A binder for this site on an EthD domain-containing protein from Hypocreales faced a shortage of chemical handles. The surface consisted largely of glycine, alanine, proline and aliphatic residues, spread over helices, loops and a strand, with few polar side chains to pair with.

Target sequence: MSYVVTVLYPHREGATFDHKYYLDKHMPLVDRHWKPAGLQKWEIVDFDFSADGKAPQFSVAAVLTWKDEESSKAALAGPGGAEIVGDIVKFSSEQPIIIAGRLAATG

Starting nanobody (VHH): QVQLQESGGGLVQAGGSLRLSCAASGSSGGLAFAGWYRQAPGKQREFVAISGLADIYYAGSVKGRFTISRDNAKNTVYLQMNSLEPEDTAVYYCNVFQGYRFYWGQGTQVTVSA

The predicted pose of the binder on its target:
Amino acid sequence: MSYVVTVLYPHREGATFDHKYYLDKHMPLVDRHWKPAGLQKWEIVDFDFSADGKAPQFSVAAVLTWKDEESSKAALAGPGGAEIVGDIVKFSSEQPIIIAGRLAATG
Amino acid sequence: QVQLQESGGGLVQAGGSLRLSCAASGSSGGLAFAGWYRQAPGKQREFVAISGLADIYYAGSVKGRFTISRDNAKNTVYLQMNSLEPEDTAVYYCNVFQGYRFYWGQGTQVTVSA
């Protein structure tokens, strides 16, 4: 059963996110290590709207779809994990918030 | 909940060595990632080194001079800093990732005099 890991970068006063580095450098690094380990796709959302009329709580999300939960956890603990996590500071002033769960349905 | 305590900072002459320690408490398991970041006055926080379960990764500026290691029985990560340069002067922060959460220490000052 597919497992989805969502990585949310907080929107705060003074926070920065380098979109060019993220797409040109960080995501290829993720592909190199994690696609072979069971990452099936990634989708990047740039948030520009909140229904409450305020700035969105997060600026960017990465939605990572994995073959299964076991693969996602093994990949995080496996080769390349340290490099990927250590790379975050190059594009984000903020540490991400991570939530994850089973893909319960599609339409 | 993980709590972190750094130690080992101080004042040292250029060319000298320091060893930083970061002890983690409040974790029921081992650390997935444990690493070091630093921030000099007026600069952005930068990556120094990180130890994962399967790999270790260093910033280019410290590679060959710094060595990260860990003692899993003590839930402690170390940074051995050799051949220190004035440019290494910064507050050094321990950062660990466990249970999909990041935890930061309060920082320890390292000052390298010319």

All structures were computer models, and each effect on binding was predicted from them rather than measured. Residues are numbered sequentially along each chain, not by an antibody scheme. Every step mutated the binder, starting from the best design so far, called the template.

## Step 1: Asp55Gly, Phe102Leu

In CDR2, Asp55 touched target Pro79, Gly80 and Ala82 and hydrogen-bonded to the backbone of the last two. In CDR3, Phe102 lay against target Val85, Gln95 and Pro96. Predicted binding was greatly reduced, and no reliable pose emerged. A carboxylate suits the exposed backbone amides where a helix begins, as one did here, so its removal may have mattered, as may the smaller side chain at 102.

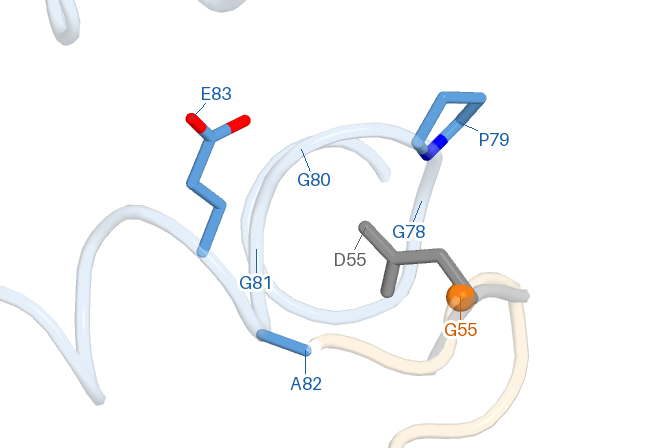
Asp55Gly near target Gly78 to Glu83, overlaid on the template's pose, with the old side chain gray, the new orange and target residues blue. Throughout, dashed lines are the polar contacts of just the one model drawn; the text counts only contacts that most of the models share.

## Step 2: Asp55Thr, Tyr100Phe

Asp55 became threonine, while CDR3 Tyr100, which touched target Leu76 and Ile98, lost its hydroxyl. The pair sharply reduced predicted binding. Without a dependable model of the complex, neither mutation could be singled out.

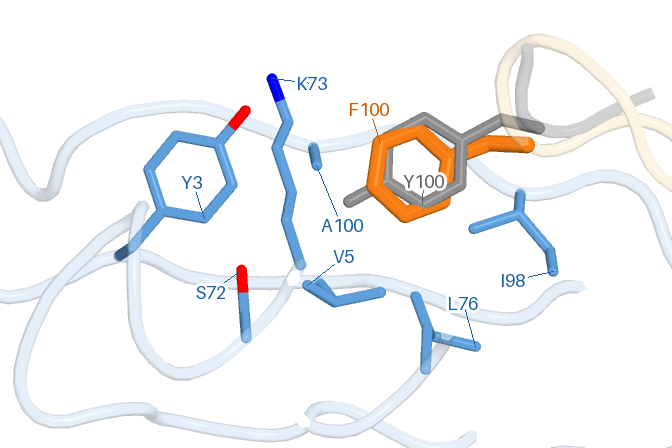
Tyr100Phe with target Lys73, Leu76 and Ile98.

## Step 3: Phe97Ile, Tyr100Phe

Both CDR3 rings rested on target Leu76 and Ile98. Predicted binding was reduced. Phe100 kept both contacts and added target Lys73, whereas binder Ile97 only grazed target Val85, suggesting that packing lost at 97 contributed.

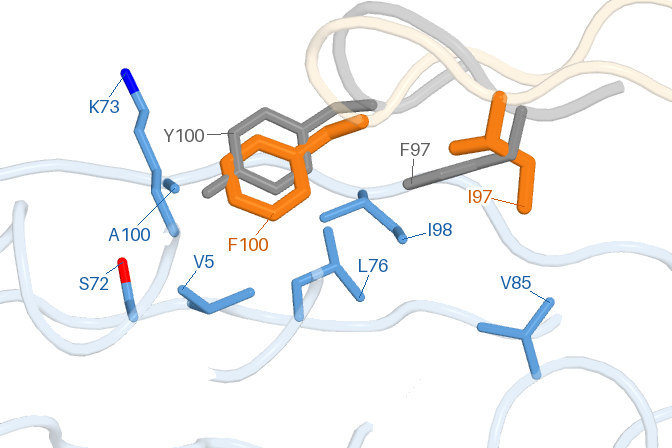
Phe97Ile and Tyr100Phe with target Lys73, Leu76, Val85 and Ile98.

## Step 4: Phe33Asp, Asp55Val

CDR1 Phe33 covered target Leu76, Gly81, Ala82 and Val85, and Asp55 bonded to the nearby target backbone. A large reduction in predicted binding followed, with no credible pose. The pair probably mismatched both spots, putting a charge on a nonpolar patch and a hydrocarbon beside backbone amides.

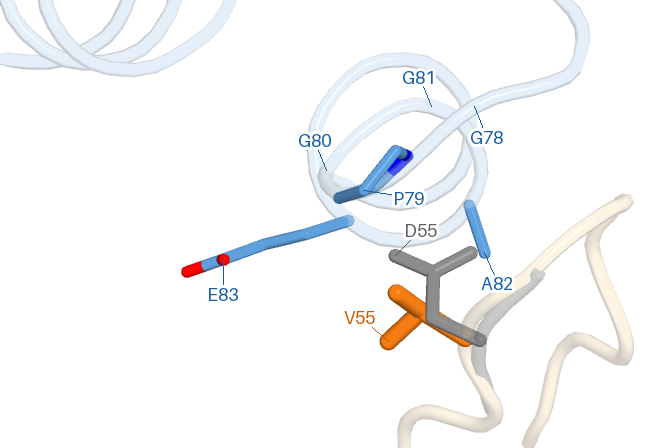
Asp55Val near target Gly78 to Glu83, overlaid on the template's pose.

## Step 5: Ala54Gly, Ile56Thr

In CDR2, Ala54 touched target Gly78 and Pro79, while Ile56 had no consistent contact. Predicted binding improved, and this variant became the template. Gly54 formed a backbone hydrogen bond with target Ala77, and Thr56 brushed target Ala82. Binder Leu53 reached target Leu76, binder Asn95 hydrogen-bonded to target Gln95, and Tyr100 shifted its packing from target Ile98 to Ile97, although Phe97 left target Leu76. Glycine's flexibility may have helped the loop settle, but its share was not isolated.

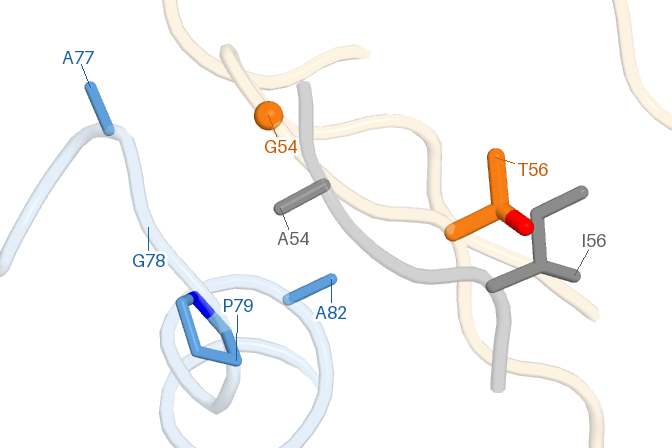
Ala54Gly and Ile56Thr with target Ala77, Gly78, Pro79 and Ala82.

## Step 6: Leu53Glu, Gly54Ala

Leu53 sat on target Leu76 and Ala77, and Gly54 bonded to the Ala77 backbone. These mutations reduced predicted binding. Ala54 kept that bond, so it did not require glycine. Glu53 touched only Ala77, and Tyr100 lost a backbone bond to target Ile98. Glutamate was probably a poor match for the nonpolar surface.

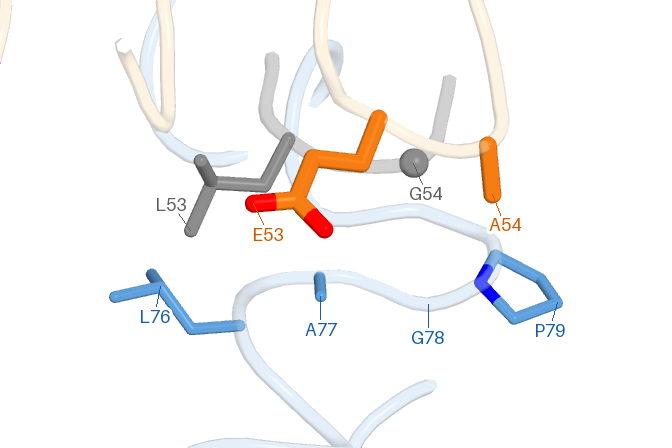
Leu53Glu and Gly54Ala with target Leu76 to Pro79.

## Step 7: Asp55Ser, Tyr100Trp

Asp55 now bonded to the backbone of target Gly80, Gly81 and Ala82, while Tyr100 touched target Ile97 and shared a backbone bond with Ile98. Predicted binding was strongly reduced. Ser55 made no lasting contact, and Trp100 lodged among target Val5, Trp34, Trp66, Ser72 and Leu76, hydrogen-bonding to Ser72. The pose shifted, pulling framework Tyr37 and Phe47 off target Val89 and Gly86. Accommodating the larger ring may have cost more than it gained.

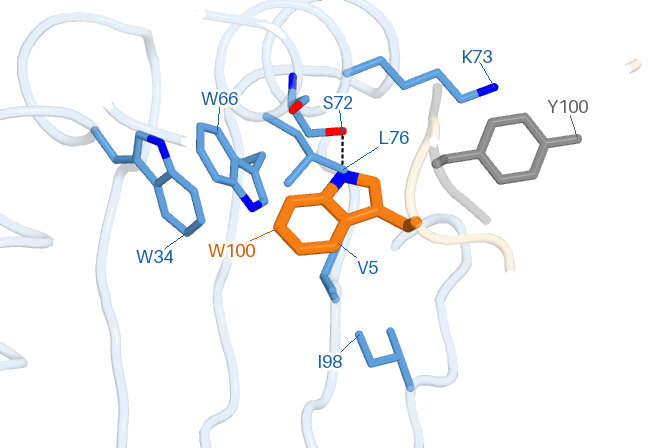
Tyr100Trp with target Val5, Trp34, Trp66, Ser72 and Leu76, the old binder overlaid on the new pose.

## Step 8: Asp55Tyr, Tyr100Thr

The same two residues, bonded to the target's helix start and strand respectively, were replaced again. Predicted binding was essentially unchanged, and the template was retained. Tyr55 lay across target Ala77, Gly78 and Pro79, while Thr100 kept the backbone bond to target Ile98 and touched Ile99. New packing may have offset the hydrogen bonds lost at 54 and 55.

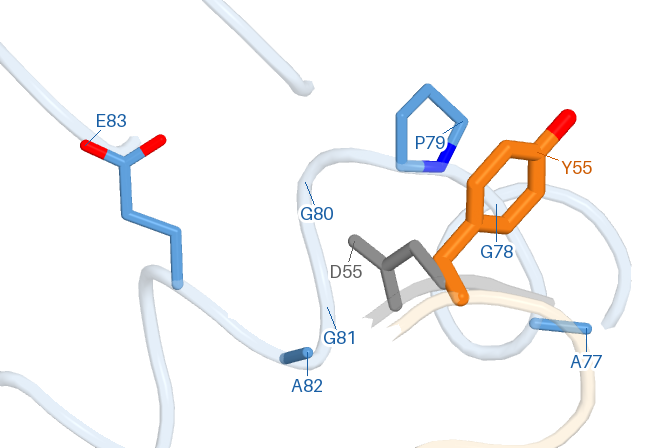
Asp55Tyr with target Ala77 to Glu83.

## Step 9: Tyr100Phe, Phe102Asp

Tyr100 ran along target Ile97 and Ile98, and Phe102 covered target Val85, Gln95 and Pro96. The result was much reduced predicted binding and an unresolved pose. A charge against valine and proline seemed the likelier cause, being the more drastic change.

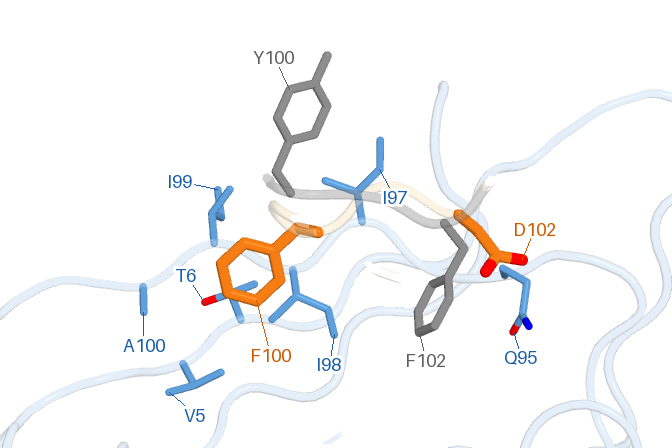
Tyr100Phe and Phe102Asp near target Gln95 and Ile97 to Ala100, overlaid on the template's pose.

## Step 10: Gly54Asn, Arg101Ser

Gly54 bonded to target Ala77, and CDR3 Arg101 skimmed target Pro96 and Ile97. Predicted binding was substantially reduced. Asn54 still hydrogen-bonded to the Ala77 backbone, Ser101 had no stable contact, and Leu53 left target Leu76. These modest changes did not explain so large a loss.

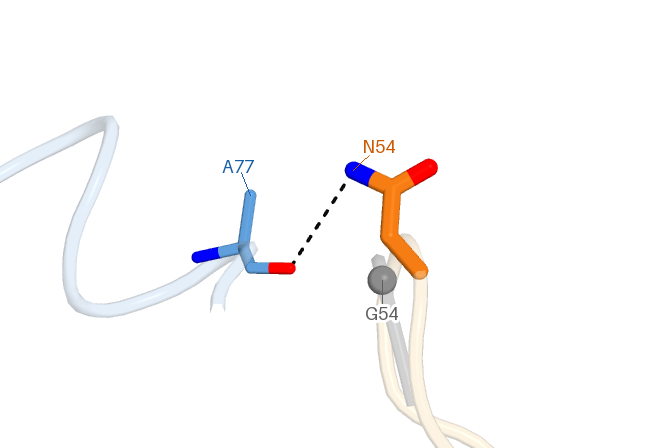
Gly54Asn with target Ala77.

## Step 11: Leu53Ile, Tyr57Leu

Leu53 contacted target Leu76 and Ala77, while CDR2 Tyr57 touched target Ala82 and Glu83, hydrogen-bonding to the latter. Together the mutations greatly reduced predicted binding, leaving the pose uncertain. Branching near the backbone at 53, or a purely nonpolar residue beside Glu83, may have fitted badly.

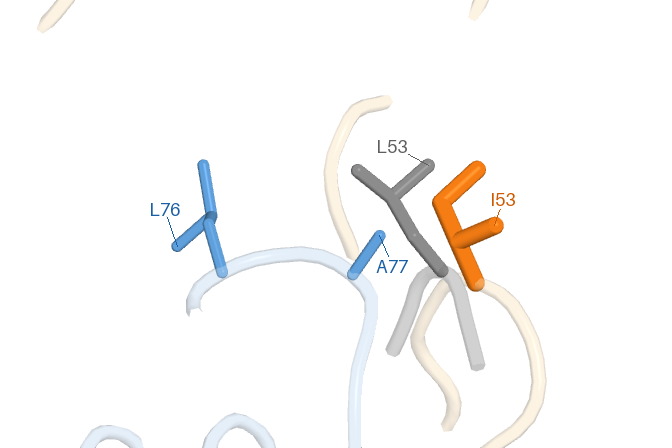
Leu53Ile near target Leu76 and Ala77, overlaid on the template's pose.

## Step 12: Ile50Leu, Leu53Thr

CDR2 Ile50 met target Ala82 and Val85, and Leu53 met target Leu76 and Ala77. Predicted binding was severely reduced, without a trustworthy pose. Side-chain shape may have mattered at either position, since even leucine and isoleucine fill space differently.

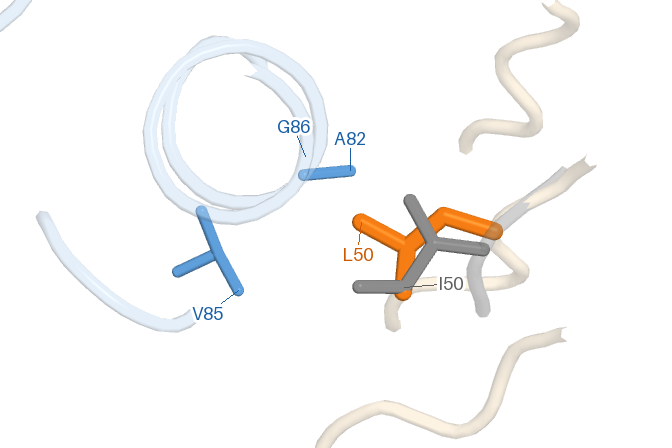
Ile50Leu with target Ala82, Val85 and Gly86.

## Step 13: Asp55Glu, Thr56Glu

Asp55 bonded to the start of the target helix, and Thr56 lightly touched target Ala82. Predicted binding was heavily reduced, and no convincing complex formed. Glutamate's extra carbon may have misplaced the carboxylate at 55, or the added charge at 56 may have repelled target Glu83.

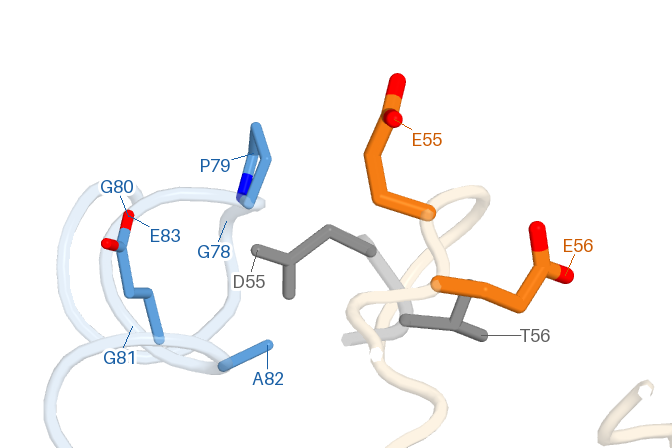
Asp55Glu and Thr56Glu with target Gly78 to Glu83.

## Step 14: Ile50Tyr, Arg101Leu

Ile50 rested on target Ala82 and Val85, with Arg101 just reaching target Pro96 and Ile97. The reduction in predicted binding was large. Tyr50 kept both partners, but Leu101 had none. Despite gains elsewhere, Leu53 left target Leu76 and Tyr100 lost its backbone bond to target Ile98. Bulk at 50 or the loss of arginine may have unsettled the fit.

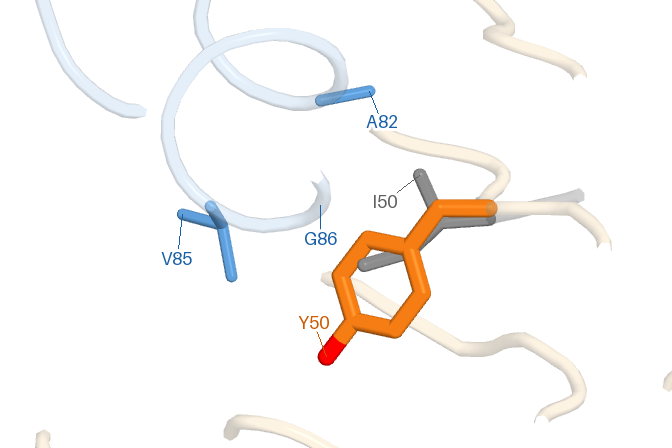
Ile50Tyr with target Ala82, Val85 and Gly86.

## Step 15: Ala32Met, Tyr57Asp

CDR1 Ala32 had no regular contact, while Tyr57 touched target Ala82 and hydrogen-bonded to Glu83. The pair improved predicted binding and was carried into the template. Met32 reached target Leu76 and Ala77, Ile50 added target Gly86, and Asp55 gained a bond to the target Glu83 backbone. These gains apparently outweighed both the like charges of Asp57 and target Glu83 and the loss of Tyr100's backbone bond.

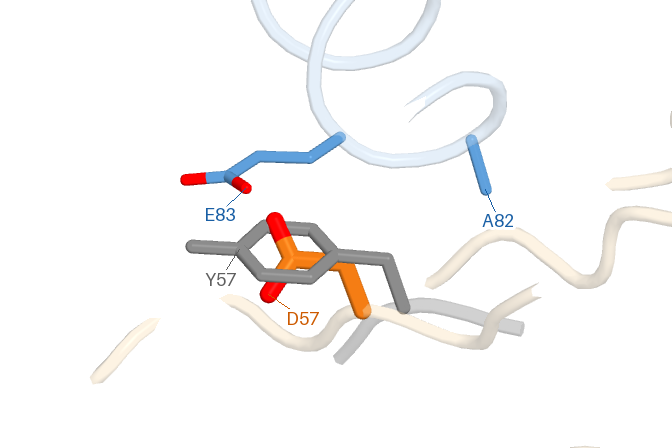
Tyr57Asp with target Ala82 and Glu83.

## Step 16: Met32Arg, Phe97Met

Met32 touched target Leu76 and Ala77, and Phe97 contacted target Leu76 and Ile98. Predicted binding improved, making this the template. Arg32 packed against Leu76, presumably through its hydrocarbon stem, Met97 only grazed Ile98, and Tyr100 gained Leu76. The contacts offered no clear explanation.

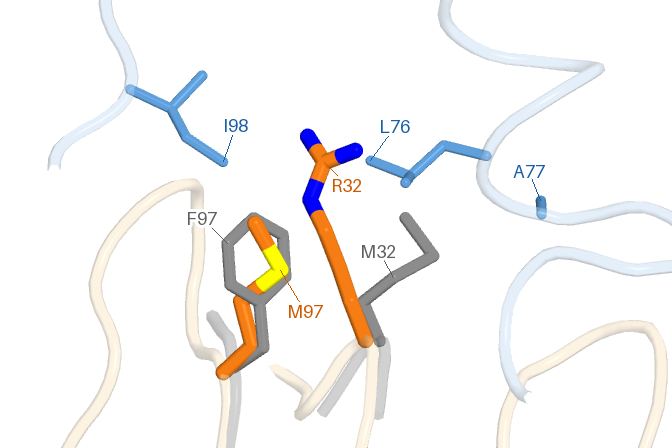
Met32Arg and Phe97Met with target Leu76, Ala77 and Ile98.

## What the predictions favored

The best design carried Ala32Arg, Ala54Gly, Ile56Thr, Tyr57Asp and Phe97Met. Its predicted binding was greatly improved over the start, with a confidently modelled interface.

Final sequence: QVQLQESGGGLVQAGGSLRLSCAASGSSGGLRFAGWYRQAPGKQREFVAISGLGDTDYAGSVKGRFTISRDNAKNTVYLQMNSLEPEDTAVYYCNVMQGYRFYWGQGTQVTVSA

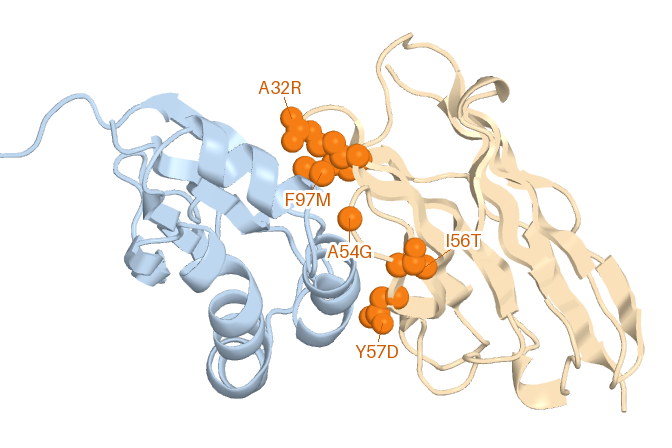
The final complex, with the target pale blue, the binder pale orange and side chains differing from the start as orange spheres.

The predictions favored nonpolar cover for the target helices. Binder Phe33, Ile50 and Phe102 converged on target Val85, Leu53 met Ala77, and Tyr100 covered Leu76 and Ile98. Framework Tyr37, Phe47 and Trp104 extended the interface, and a long side chain at 32 reached Leu76.

Polar contacts went mainly to the target backbone, from a small residue at binder position 54 and aspartate at 55. Tyrosine at 55 was tolerated alongside Thr100, and position 57 accepted aspartate alongside Met32.

Because mutations came in pairs, the cautions were provisional. The predictions disfavored acidic residues at binder positions 33, 53 and 102, reshaping Ile50 or Leu53, replacing Arg101, tryptophan at 100, and glycine, serine, threonine, valine or glutamate at 55.